Reading a binding site through an exposed tyrosine

One tyrosine on a target helix stands out: four different residues of a starting nanobody touch it. Acidic side chains lie close by on the same helix, so this patch offers both a ring to press against and negative charge to pair with. The target is the DNA polymerase III subunit beta from Chromatiaceae, possibly a single domain of it. All the structures and binding changes below are computed by a predictive model; none is measured in a lab.

Target sequence: MGAAMTPDSLTLDAARRFLDTVASLYPFRQAWLFGSRARGDARPDSDLDIALLLKGPRGAFIPAKLALDDLAYDVLLETGIHIQPLPLWQDDWDLPETFPNPALIAAIRREGVPL

Starting nanobody sequence: QVQLQESGGGLVQAGGSLRLSCAASGSISDSYILGWYRQAPGKQRELVAVIKGERPGYADSVKGRFTISRDNAKNTVYLQMDSLRPEDTAVYYCNAIDTGFISKHYWGQGTQVTVSS

Structure prediction before any mutation:
Amino acid sequence: MGAAMTPDSLTLDAARRFLDTVASLYPFRQAWLFGSRARGDARPDSDLDIALLLKGPRGAFIPAKLALDDLAYDVLLETGIHIQPLPLWQDDWDLPETFPNPALIAAIRREGVPL
Amino acid sequence: QVQLQESGGGLVQAGGSLRLSCAASGSISDSYILGWYRQAPGKQRELVAVIKGERPGYADSVKGRFTISRDNAKNTVYLQMDSLRPEDTAVYYCNAIDTGFISKHYWGQGTQVTVSS
């Protein structure tokens, strides 16, 4: 058992819908699934945690988070799956000590599943 | 921190109506996703209805019969349930999702809805 890296097809469809929409507004270098679904211990109603390494110079976190949350809400309405997006920029990834929650960056590096 | 308290559950005949209320303590902004989930015996908890700002959404099984609404002045979320069926029997839970920096889920303790034939 232990299919930690094999999200079901409905979950993958929701992630794909989200990432396609995001790419047109917030171009990203890489996306990762993280959290319980990456570890393989998610329940059917668990959030789908997606980290996004956005291209370009560091932007303002709050406006980016709010915009991504609105796109995630559209996916929730379509699929019933709640996506929890986390915007990151290269400096957050390279210098996690400057990020409000450095342990979260470490978890993504350790357990994140590339999408 | 948000605390949620459901009320309005009970026993009702098929075809009847109930209105569930969820009173929130604490500040809830328009960015929160508010919703109702339900869990029938032996089943997993399932989404019933959600609302963010003025944008509601519904599970297919309840569309046209249930209406979610929000009263900001009373800090309360409602679920109007019409044309109830025995299949709607479940414990109904209020949920709020704070979608800030790290999402937090808040759950009520649930209210029983029983629809008799």

Numbering runs straight along each chain. The tyrosine is the target's Y73. From the binder, I33 in CDR1 and V50 in CDR2 rest against it and the target's L76. In CDR2, K52 pairs its charge with the target's D70 and R55 pairs with D74, while both also contact Y73 through side chain and backbone. CDR3 covers another part of the site: I97 lies against the target's H82, T99 hydrogen-bonds to D69, S103 to Q84 and H105 to D47. In the framework, R45 forms a salt bridge with the target's D45.

Each round makes two swaps in the running best, which at first is this starting design. The question is always the same: what happens to predicted binding?

Problem 1. The swaps are I102E/S103D, neighbors in CDR3. I102 only grazes the target's N101, while S103 hydrogen-bonds to Q84 and lies against it. What do two acids do here?

Solution. The pair is predicted to strengthen binding, and it becomes the running best. D103 forms a salt bridge with the target's K65, hydrogen-bonds to H82, and keeps Q84 through its backbone, although the acids D47 and D69 are near. E102 has only a slight contact with Q84. The likely gain is the new charge pairing with K65, but the two swaps are not separated.

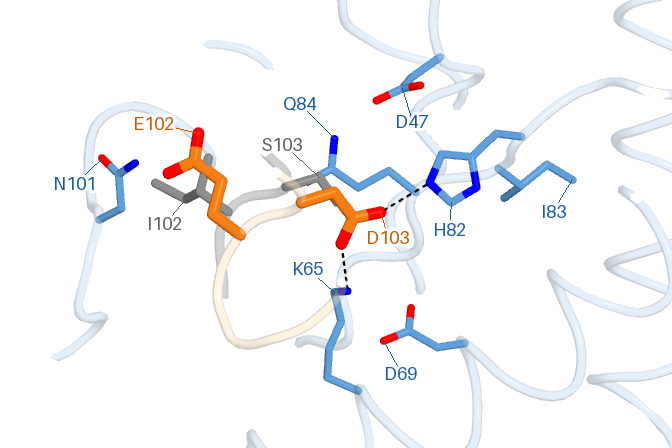
Close-up of S103D and I102E, with the old side chains in gray, the new ones in orange and the target's residues, among them K65, H82 and Q84, in blue. Each close-up shows one of several predicted models, with close polar atoms joined by dashes; a bond that most other predictions lack is treated as absent in the text.

Problem 2. The swaps are S31M/D103K. S31, in CDR1, has no lasting contact with the target. D103 has the salt bridge with K65 and the bonds to H82 and Q84 just described. What if its charge is reversed?

Solution. Binding is predicted to weaken greatly, so the running best stays. K103 finds an acid, the target's D49, and still lies against Q84, while M31 reaches L66. Even so, the links to K65 and H82 are gone. A lysine cannot form a salt bridge with another lysine, which may be part of the cost; M31's share is unknown.

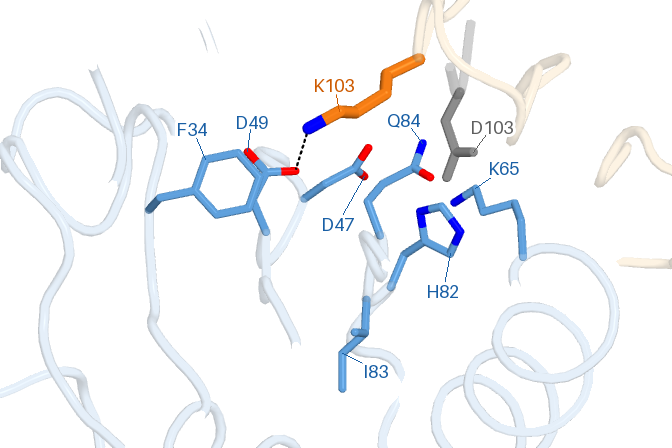
Close-up of D103K, drawn with the target's D47, D49, K65, H82 and Q84.

Problem 3. The swaps are T99Y/H105T, both in CDR3. T99 lies against the target's D69 and its backbone hydrogen-bonds to K65. H105 hydrogen-bonds to D47 and lies against it. Does a larger residue at 99 help?

Solution. No: this pair is predicted to weaken binding by a wide margin, and the running best is unchanged. Y99 still meets D69, but the backbone bonds to K65 from both 99 and 100 disappear. T105 keeps a hydrogen bond to D47 without the packing. The bulk of tyrosine may disturb the loop, though H105T could also contribute.

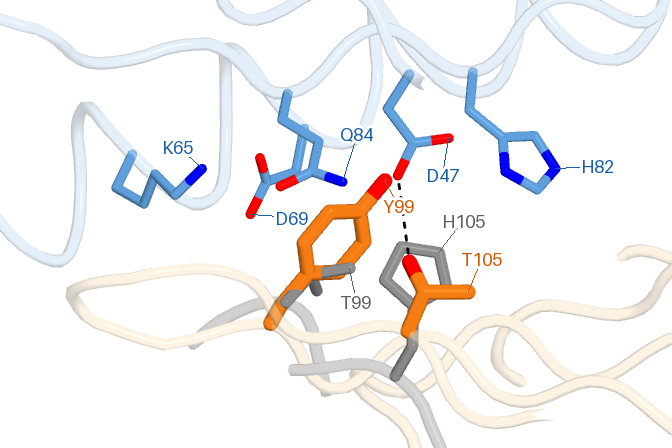
Close-up of T99Y and H105T, drawn with the target's D47, K65, D69, H82 and Q84.

Problem 4. The swaps are K52A/T99V. K52 holds the target's D70 by a salt bridge and Y73 by packing and a backbone hydrogen bond. T99 has the contacts given in the previous problem. How does the design fare with two uncharged, nonpolar side chains?

Solution. A large loss of binding is predicted, and the swaps are not kept. The model does not settle on a trustworthy placement for this variant, so there are no new contacts to read. Alanine has no charge to offer D70, which is a plausible part of the loss. The effect of T99V cannot be told apart.

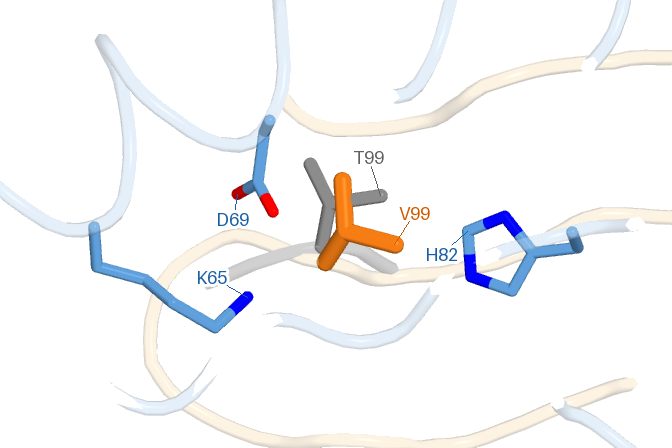
Close-up of T99V, with the variant laid onto the earlier design's pose, beside the target's K65, D69 and H82.

Problem 5. The swaps are K52N/R55H, both in CDR2. K52 pairs with the target's D70 and R55 with D74, and each also contacts Y73 by packing and through its backbone. Can shorter polar side chains stand in for them?

Solution. The model says not: the pair is predicted to weaken binding severely, and the running best remains. Again the placement is too uncertain to yield contacts. Asparagine is neutral and histidine is mostly so near neutral pH, so weaker charge pairing with the two aspartates is the simplest inference for the pair.

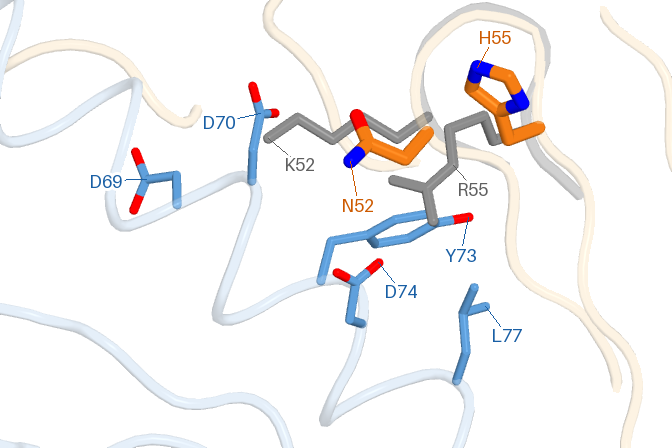
Close-up of K52N and R55H, with the variant laid onto the earlier design's pose, beside the target's D69, D70, Y73, D74 and L77.

Problem 6. The swaps are I33L/I51R. I33 rests against the target's Y73 and L76; I51, in CDR2, makes only slight contact with Y73. One swap is a near relative, the other adds a charge. What follows?

Solution. Binding is predicted to weaken sharply, and neither swap is carried forward. L33 keeps Y73 and L76 and adds H82, while R51 does no more than I51 did. The contacts at the swapped positions therefore do not explain the result. Elsewhere, the backbone bonds from T99 and G100 to the target's K65 are lost, which may matter.

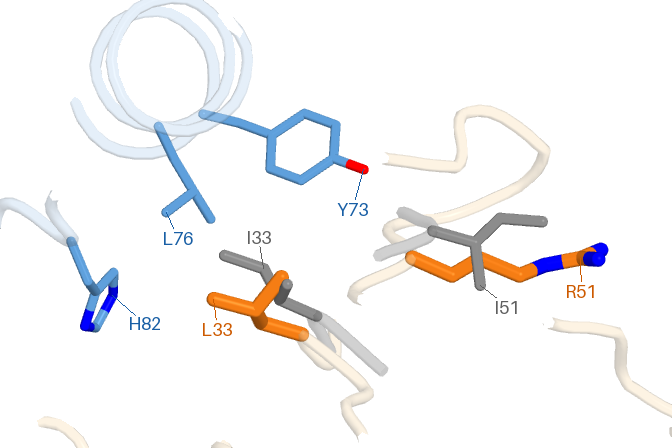
Close-up of I33L and I51R, drawn with the target's Y73, L76 and H82.

Problem 7. The swaps are G57Y/I97L. G57, in CDR2, lightly touches the target's Y73 and L77. I97, in CDR3, lies against H82. Is there room for a ring at 57?

Solution. The outcome is a much weaker predicted binding, and the running best holds. Y57 does gain contacts with the target's L77 and G80, and L97 moves from H82 to Q84. Meanwhile I33 and V50 lose L76, and G100 loses its backbone bond to K65. A side chain this large in place of glycine may displace its neighbors, but I97L changes at the same time.

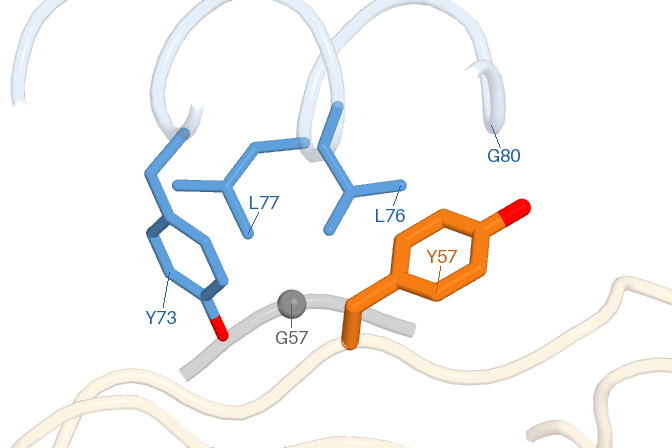
Close-up of G57Y, drawn with the target's Y73, L76, L77 and G80.

Problem 8. The swaps are G100V/H105N in CDR3. G100 hydrogen-bonds to the target's K65 through its backbone, and H105 both hydrogen-bonds to D47 and lies against it. Do the replacements hold these links?

Solution. They do not, and binding is predicted to weaken by a large amount; the running best is kept. V100 only brushes I62, K65, L66 and D69, and N105 has just a slight contact with D47. Asparagine lacks histidine's aromatic ring, which may explain the poorer packing at D47. How much each swap costs is not resolved.

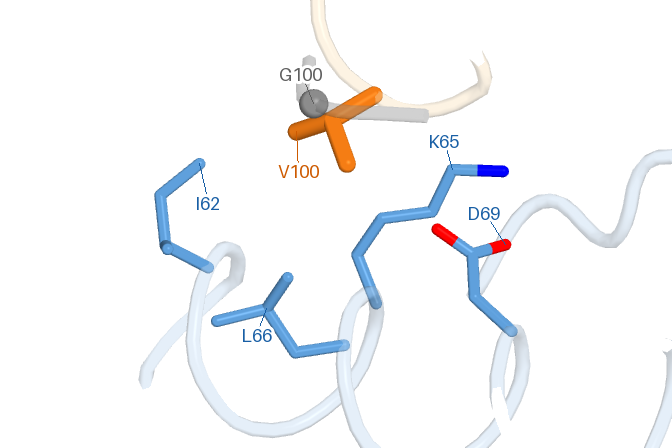
Close-up of G100V, drawn with the target's I62, K65, L66 and D69.

Problem 9. The swaps are Y32W/G53R. Neither Y32 in CDR1 nor G53 in CDR2 has a lasting contact with the target. Can positions that do so little change the outcome?

Solution. They can: the pair is predicted to strengthen binding and becomes the running best. R53 forms a salt bridge with the target's D70, the same acid K52 holds. W32 still has no steady contact. Positive charge beside an aspartate is the likely source of the gain, though an indirect effect of W32 is not excluded.

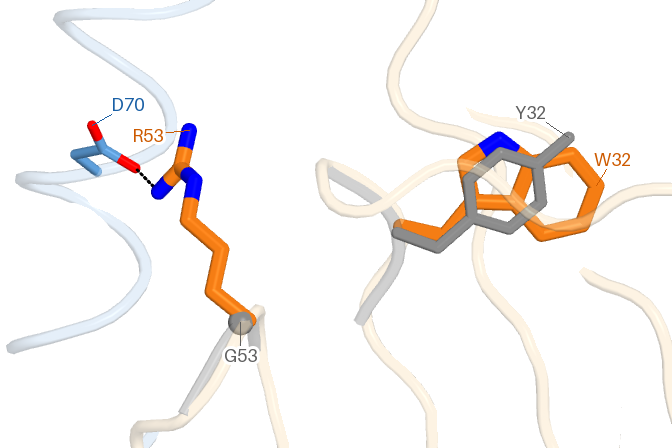
Close-up of G53R and Y32W, drawn with the target's D70.

Problem 10. The swaps are V50K/G100N. V50 rests against the target's Y73 and L76, and G100 hydrogen-bonds to K65 through its backbone. Does another positive charge in CDR2 help as well?

Solution. This time binding is predicted to weaken heavily, and the swaps are dropped. K50 keeps L76 but loses Y73, and N100 has no steady contact. Lysine's charge is poorly suited to a spot where valine met a leucine and a ring, a likely but unproven reason, since G100N comes with it.

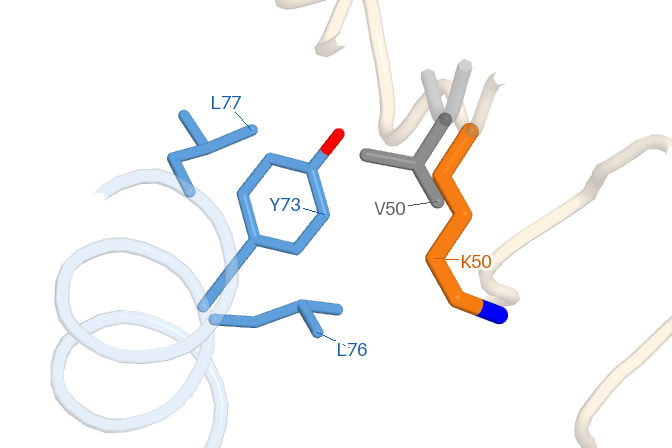
Close-up of V50K, drawn with the target's Y73, L76 and L77.

Problem 11. The swaps are I97T/T99G in CDR3. I97 lies against the target's H82, while T99 has only light contact with K65, L66 and D69. Both replacements are smaller. What does the loop do?

Solution. The smaller pair is predicted to strengthen binding, and it is now the running best. The whole pose shifts. G99 hydrogen-bonds to K65 through its backbone, I33 and Y37 gain H82, and F101 reaches F34. T97 only skims H82 and Q84, and D103 gives up its salt bridge with K65. Glycine's small size may let the loop resettle, although I97T may share the credit.

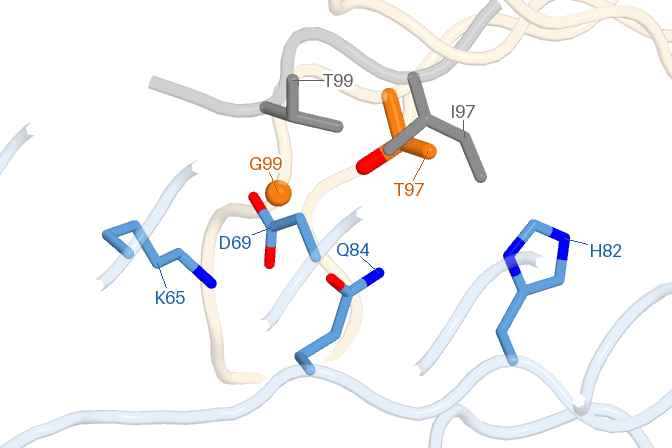
Close-up of T99G and I97T, drawn with the target's K65, D69, H82 and Q84.

Problem 12. The swaps are P56R/G100P. In the new pose, P56 in CDR2 makes light contact with the target's Y73 and L77, and G100 with D47 and Q84. Can these two tolerate a change of shape?

Solution. Binding is predicted to weaken drastically, so the running best stands. No reliable placement emerges, and the contacts cannot explain why. Proline is far more rigid than glycine and may not suit the loop, but P56R is an equally open suspect.

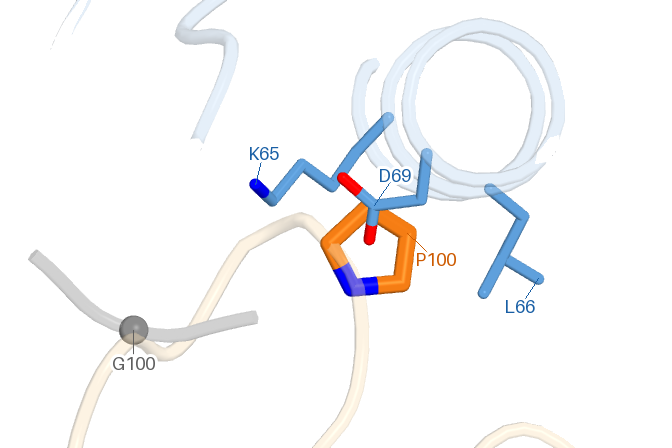
Close-up of G100P, with the variant laid onto the earlier design's pose, beside the target's K65, L66 and D69.

Problem 13. The swaps are G99Y/H105T. G99 hydrogen-bonds to the target's K65 through its backbone. H105 hydrogen-bonds to D47 and lies against D47 and H82. Does a tyrosine at 99 fare differently in this pose?

Solution. It does not: the pair is predicted to weaken binding greatly, and the running best is retained. Y99 lies against the target's I62, K65 and L66, but the pose shifts. The binder's F101 leaves the target's F34, D49 and Q84 for F61, F99 and P100, and T105 makes only faint contact. Tyrosine's size may force that move, with H105T a possible accomplice.

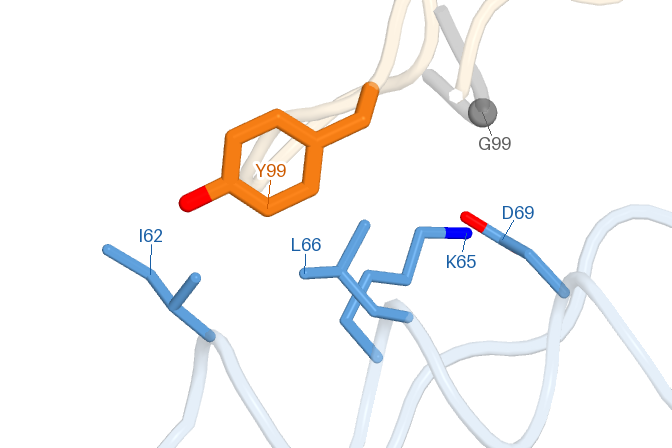
Close-up of G99Y, with the old binder laid onto the new pose, beside the target's I62, K65, L66 and D69.

Problem 14. The swaps are T97S/K104R. T97 makes light contact with the target's H82 and Q84, and K104 with D47. Both replacements are close relatives. Does binding respond?

Solution. Hardly: binding is predicted to stay about the same, and the running best is not replaced. S97 hydrogen-bonds to Q84, and R104 touches D47 as lightly as K104 did. The swaps preserve a small polar group and a positive charge, which fits the flat result.

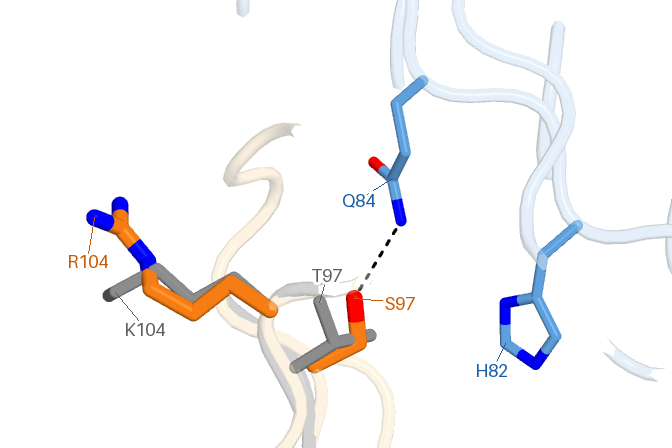
Close-up of T97S and K104R, drawn with the target's H82 and Q84.

Problem 15. The swaps are K52R/G100N. K52 has its salt bridge with the target's D70 and its packing and backbone bond to Y73; G100 lightly touches D47 and Q84. Is it lysine that matters at 52, or its charge?

Solution. Predicted binding is essentially unchanged, and the running best stays in place. R52 keeps every K52 contact and also lies against D69 and D70. N100 has the same light contacts as G100. Arginine's positive charge is a sensible reason for the tolerance at 52.

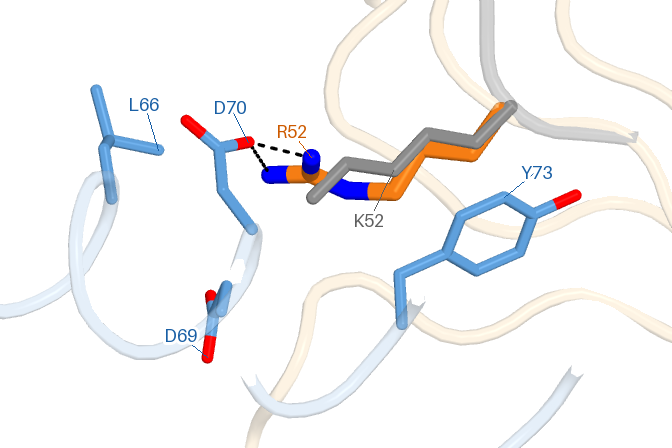
Close-up of K52R, drawn with the target's L66, D69, D70 and Y73.

Problem 16. The swaps are K52A/D103N. K52 has the contacts just described. In the current pose, D103 hydrogen-bonds to the target's S36 and S46 and to the backbone of D47. What remains when both charges go?

Solution. Too little, it seems: binding is predicted to weaken profoundly, and the swaps are rejected. A52 keeps its backbone bond and packing with Y73 but not the salt bridge with D70. N103 turns to K65 and Q84, and F101 again leaves F34, D49 and Q84. Loss of the positive charge at 52 is a likely contributor, though D103N may add to it.

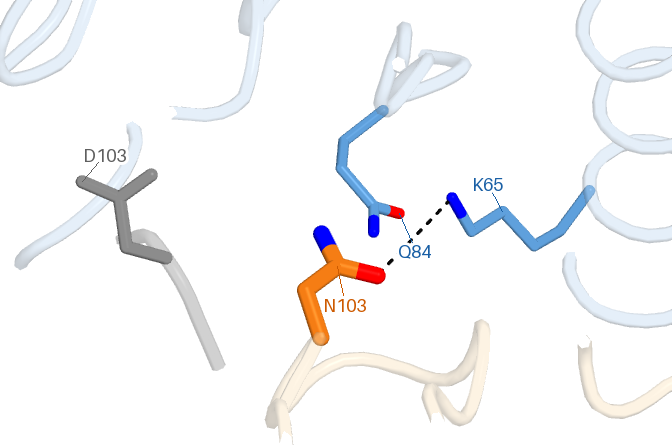
Close-up of D103N, with the old binder laid onto the new pose, beside the target's K65 and Q84.

Problem 17. The swaps are P56V/G99E. P56 lightly touches the target's Y73 and L77, and G99 hydrogen-bonds to K65 through its backbone. Might an acid at 99 pair with that lysine?

Solution. No such pairing appears, and binding is predicted to weaken badly; the running best is unaltered. E99 sits against the target's D69 and hydrogen-bonds to H82. V56 has the same light contacts as P56, while F101, I33 and Y37 all lose contacts from the better pose. Two negative charges side by side, E99 and D69, are a reasonable suspect.

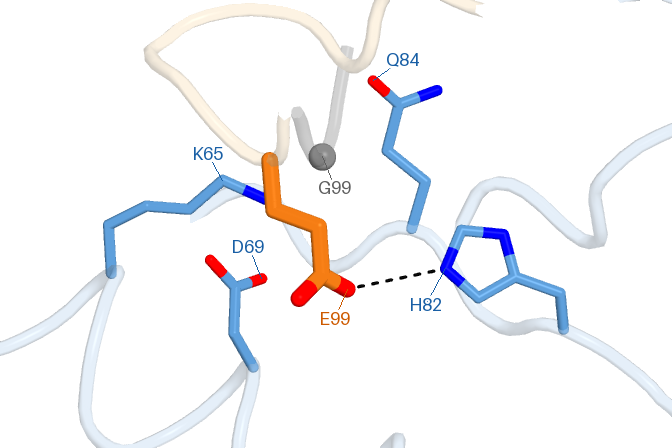
Close-up of G99E, drawn with the target's K65, D69, H82 and Q84.

Problem 18. The swaps are I33W/P56F. I33 rests against the target's Y73, L76 and H82, and P56 lightly touches Y73 and L77. Do two large aromatic residues grip the tyrosine better?

Solution. They touch more yet are predicted to bind far more weakly, and the running best survives. W33 keeps all three contacts and adds D69, and F56 hydrogen-bonds to Y73 through its backbone. In exchange, K52 loses its backbone bond to Y73, and Y37 and H105 lose H82. Crowding by the larger side chains is a fair inference, not a settled one.

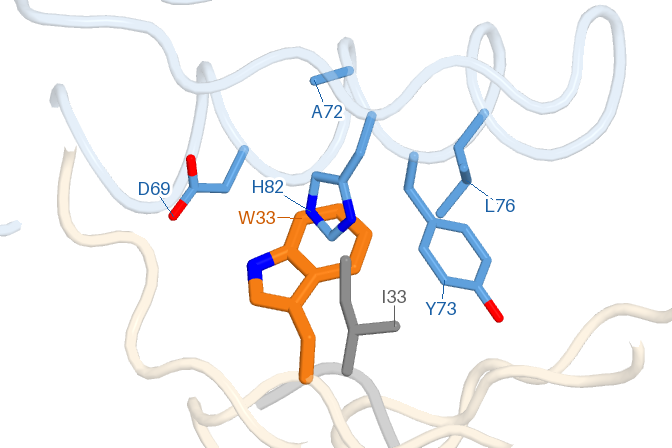
Close-up of I33W, drawn with the target's D69, A72, Y73, L76 and H82.

Problem 19. The swaps are S31R/D103R. S31 only grazes the target's L66, and D103 hydrogen-bonds to S36, S46 and the backbone of D47. Does arginine at 103 do what lysine did not?

Solution. It fares no better: binding is predicted to weaken very markedly, and the running best is left as it was. R103 forms a salt bridge with the target's D69 but sits close to K65, a like charge. R31 lies against L66. The backbone bond from G99 to K65 is lost, as are F101's contacts with F34 and D49. Repulsion from K65 may contribute, with S31R's part unknown.

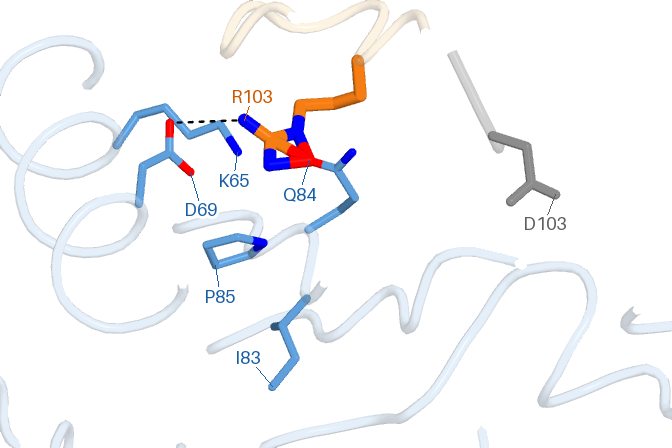
Close-up of D103R, with the old binder laid onto the new pose, beside the target's K65, D69, I83, Q84 and P85.

The overall best is the design from round 11, which carries I102E/S103D, Y32W/G53R and I97T/T99G. It is predicted to bind far more strongly than the starting design.

Final nanobody sequence: QVQLQESGGGLVQAGGSLRLSCAASGSISDSWILGWYRQAPGKQRELVAVIKRERPGYADSVKGRFTISRDNAKNTVYLQMDSLRPEDTAVYYCNATDGGFEDKHYWGQGTQVTVSS

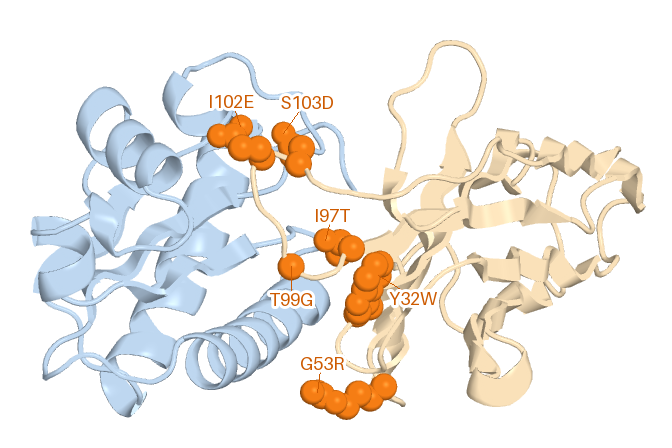
The whole final complex, with the target in pale blue, the binder in pale orange and the side chains that differ from the start as orange spheres.

What does this target want from a binder? Around its Y73, the predictions favor positive charge in CDR2. At 52, lysine and arginine are both tolerated, while every pair containing alanine or asparagine does far worse. R53 adds a second partner for the target's D70, and R55 pairs with D74, though histidine at 55 is tried only alongside a swap at 52. Beside these charges, I33 and V50 supply compact hydrophobic contact with Y73 and L76. Leucine or tryptophan at 33 and lysine at 50 all appear in losing pairs, so keeping the originals is the safer choice, not a proven rule.

In CDR3, the predictions favor glycine at 99, whose backbone meets the target's K65; tyrosine, valine and glutamate there all come in pairs that do much worse. F101 lies in a largely hydrophobic setting of F34, P85, L86 and L104, and losing part of it accompanies several failures. E102 pairs with the target's R39. Aspartate suits 103, where its side chain meets S36, S46 and the backbone of D47; asparagine, lysine and arginine all fall in losing pairs. Histidine at 105 looks worth keeping for D47 and H82, since threonine and asparagine fare badly in company. A small polar residue is enough at 97.

The things to avoid are uncharged residues at 52, bulk or negative charge at 99, and positive charge at 103. Some positions stay open: every swap at 56 sits in a losing pair, and asparagine at 100 is tolerated in the final pose although valine and proline come with large losses. The broader lesson is that extra contacts alone do not predict a better binder; the favored swaps match the charge and space around them and leave the rest of the interface able to settle.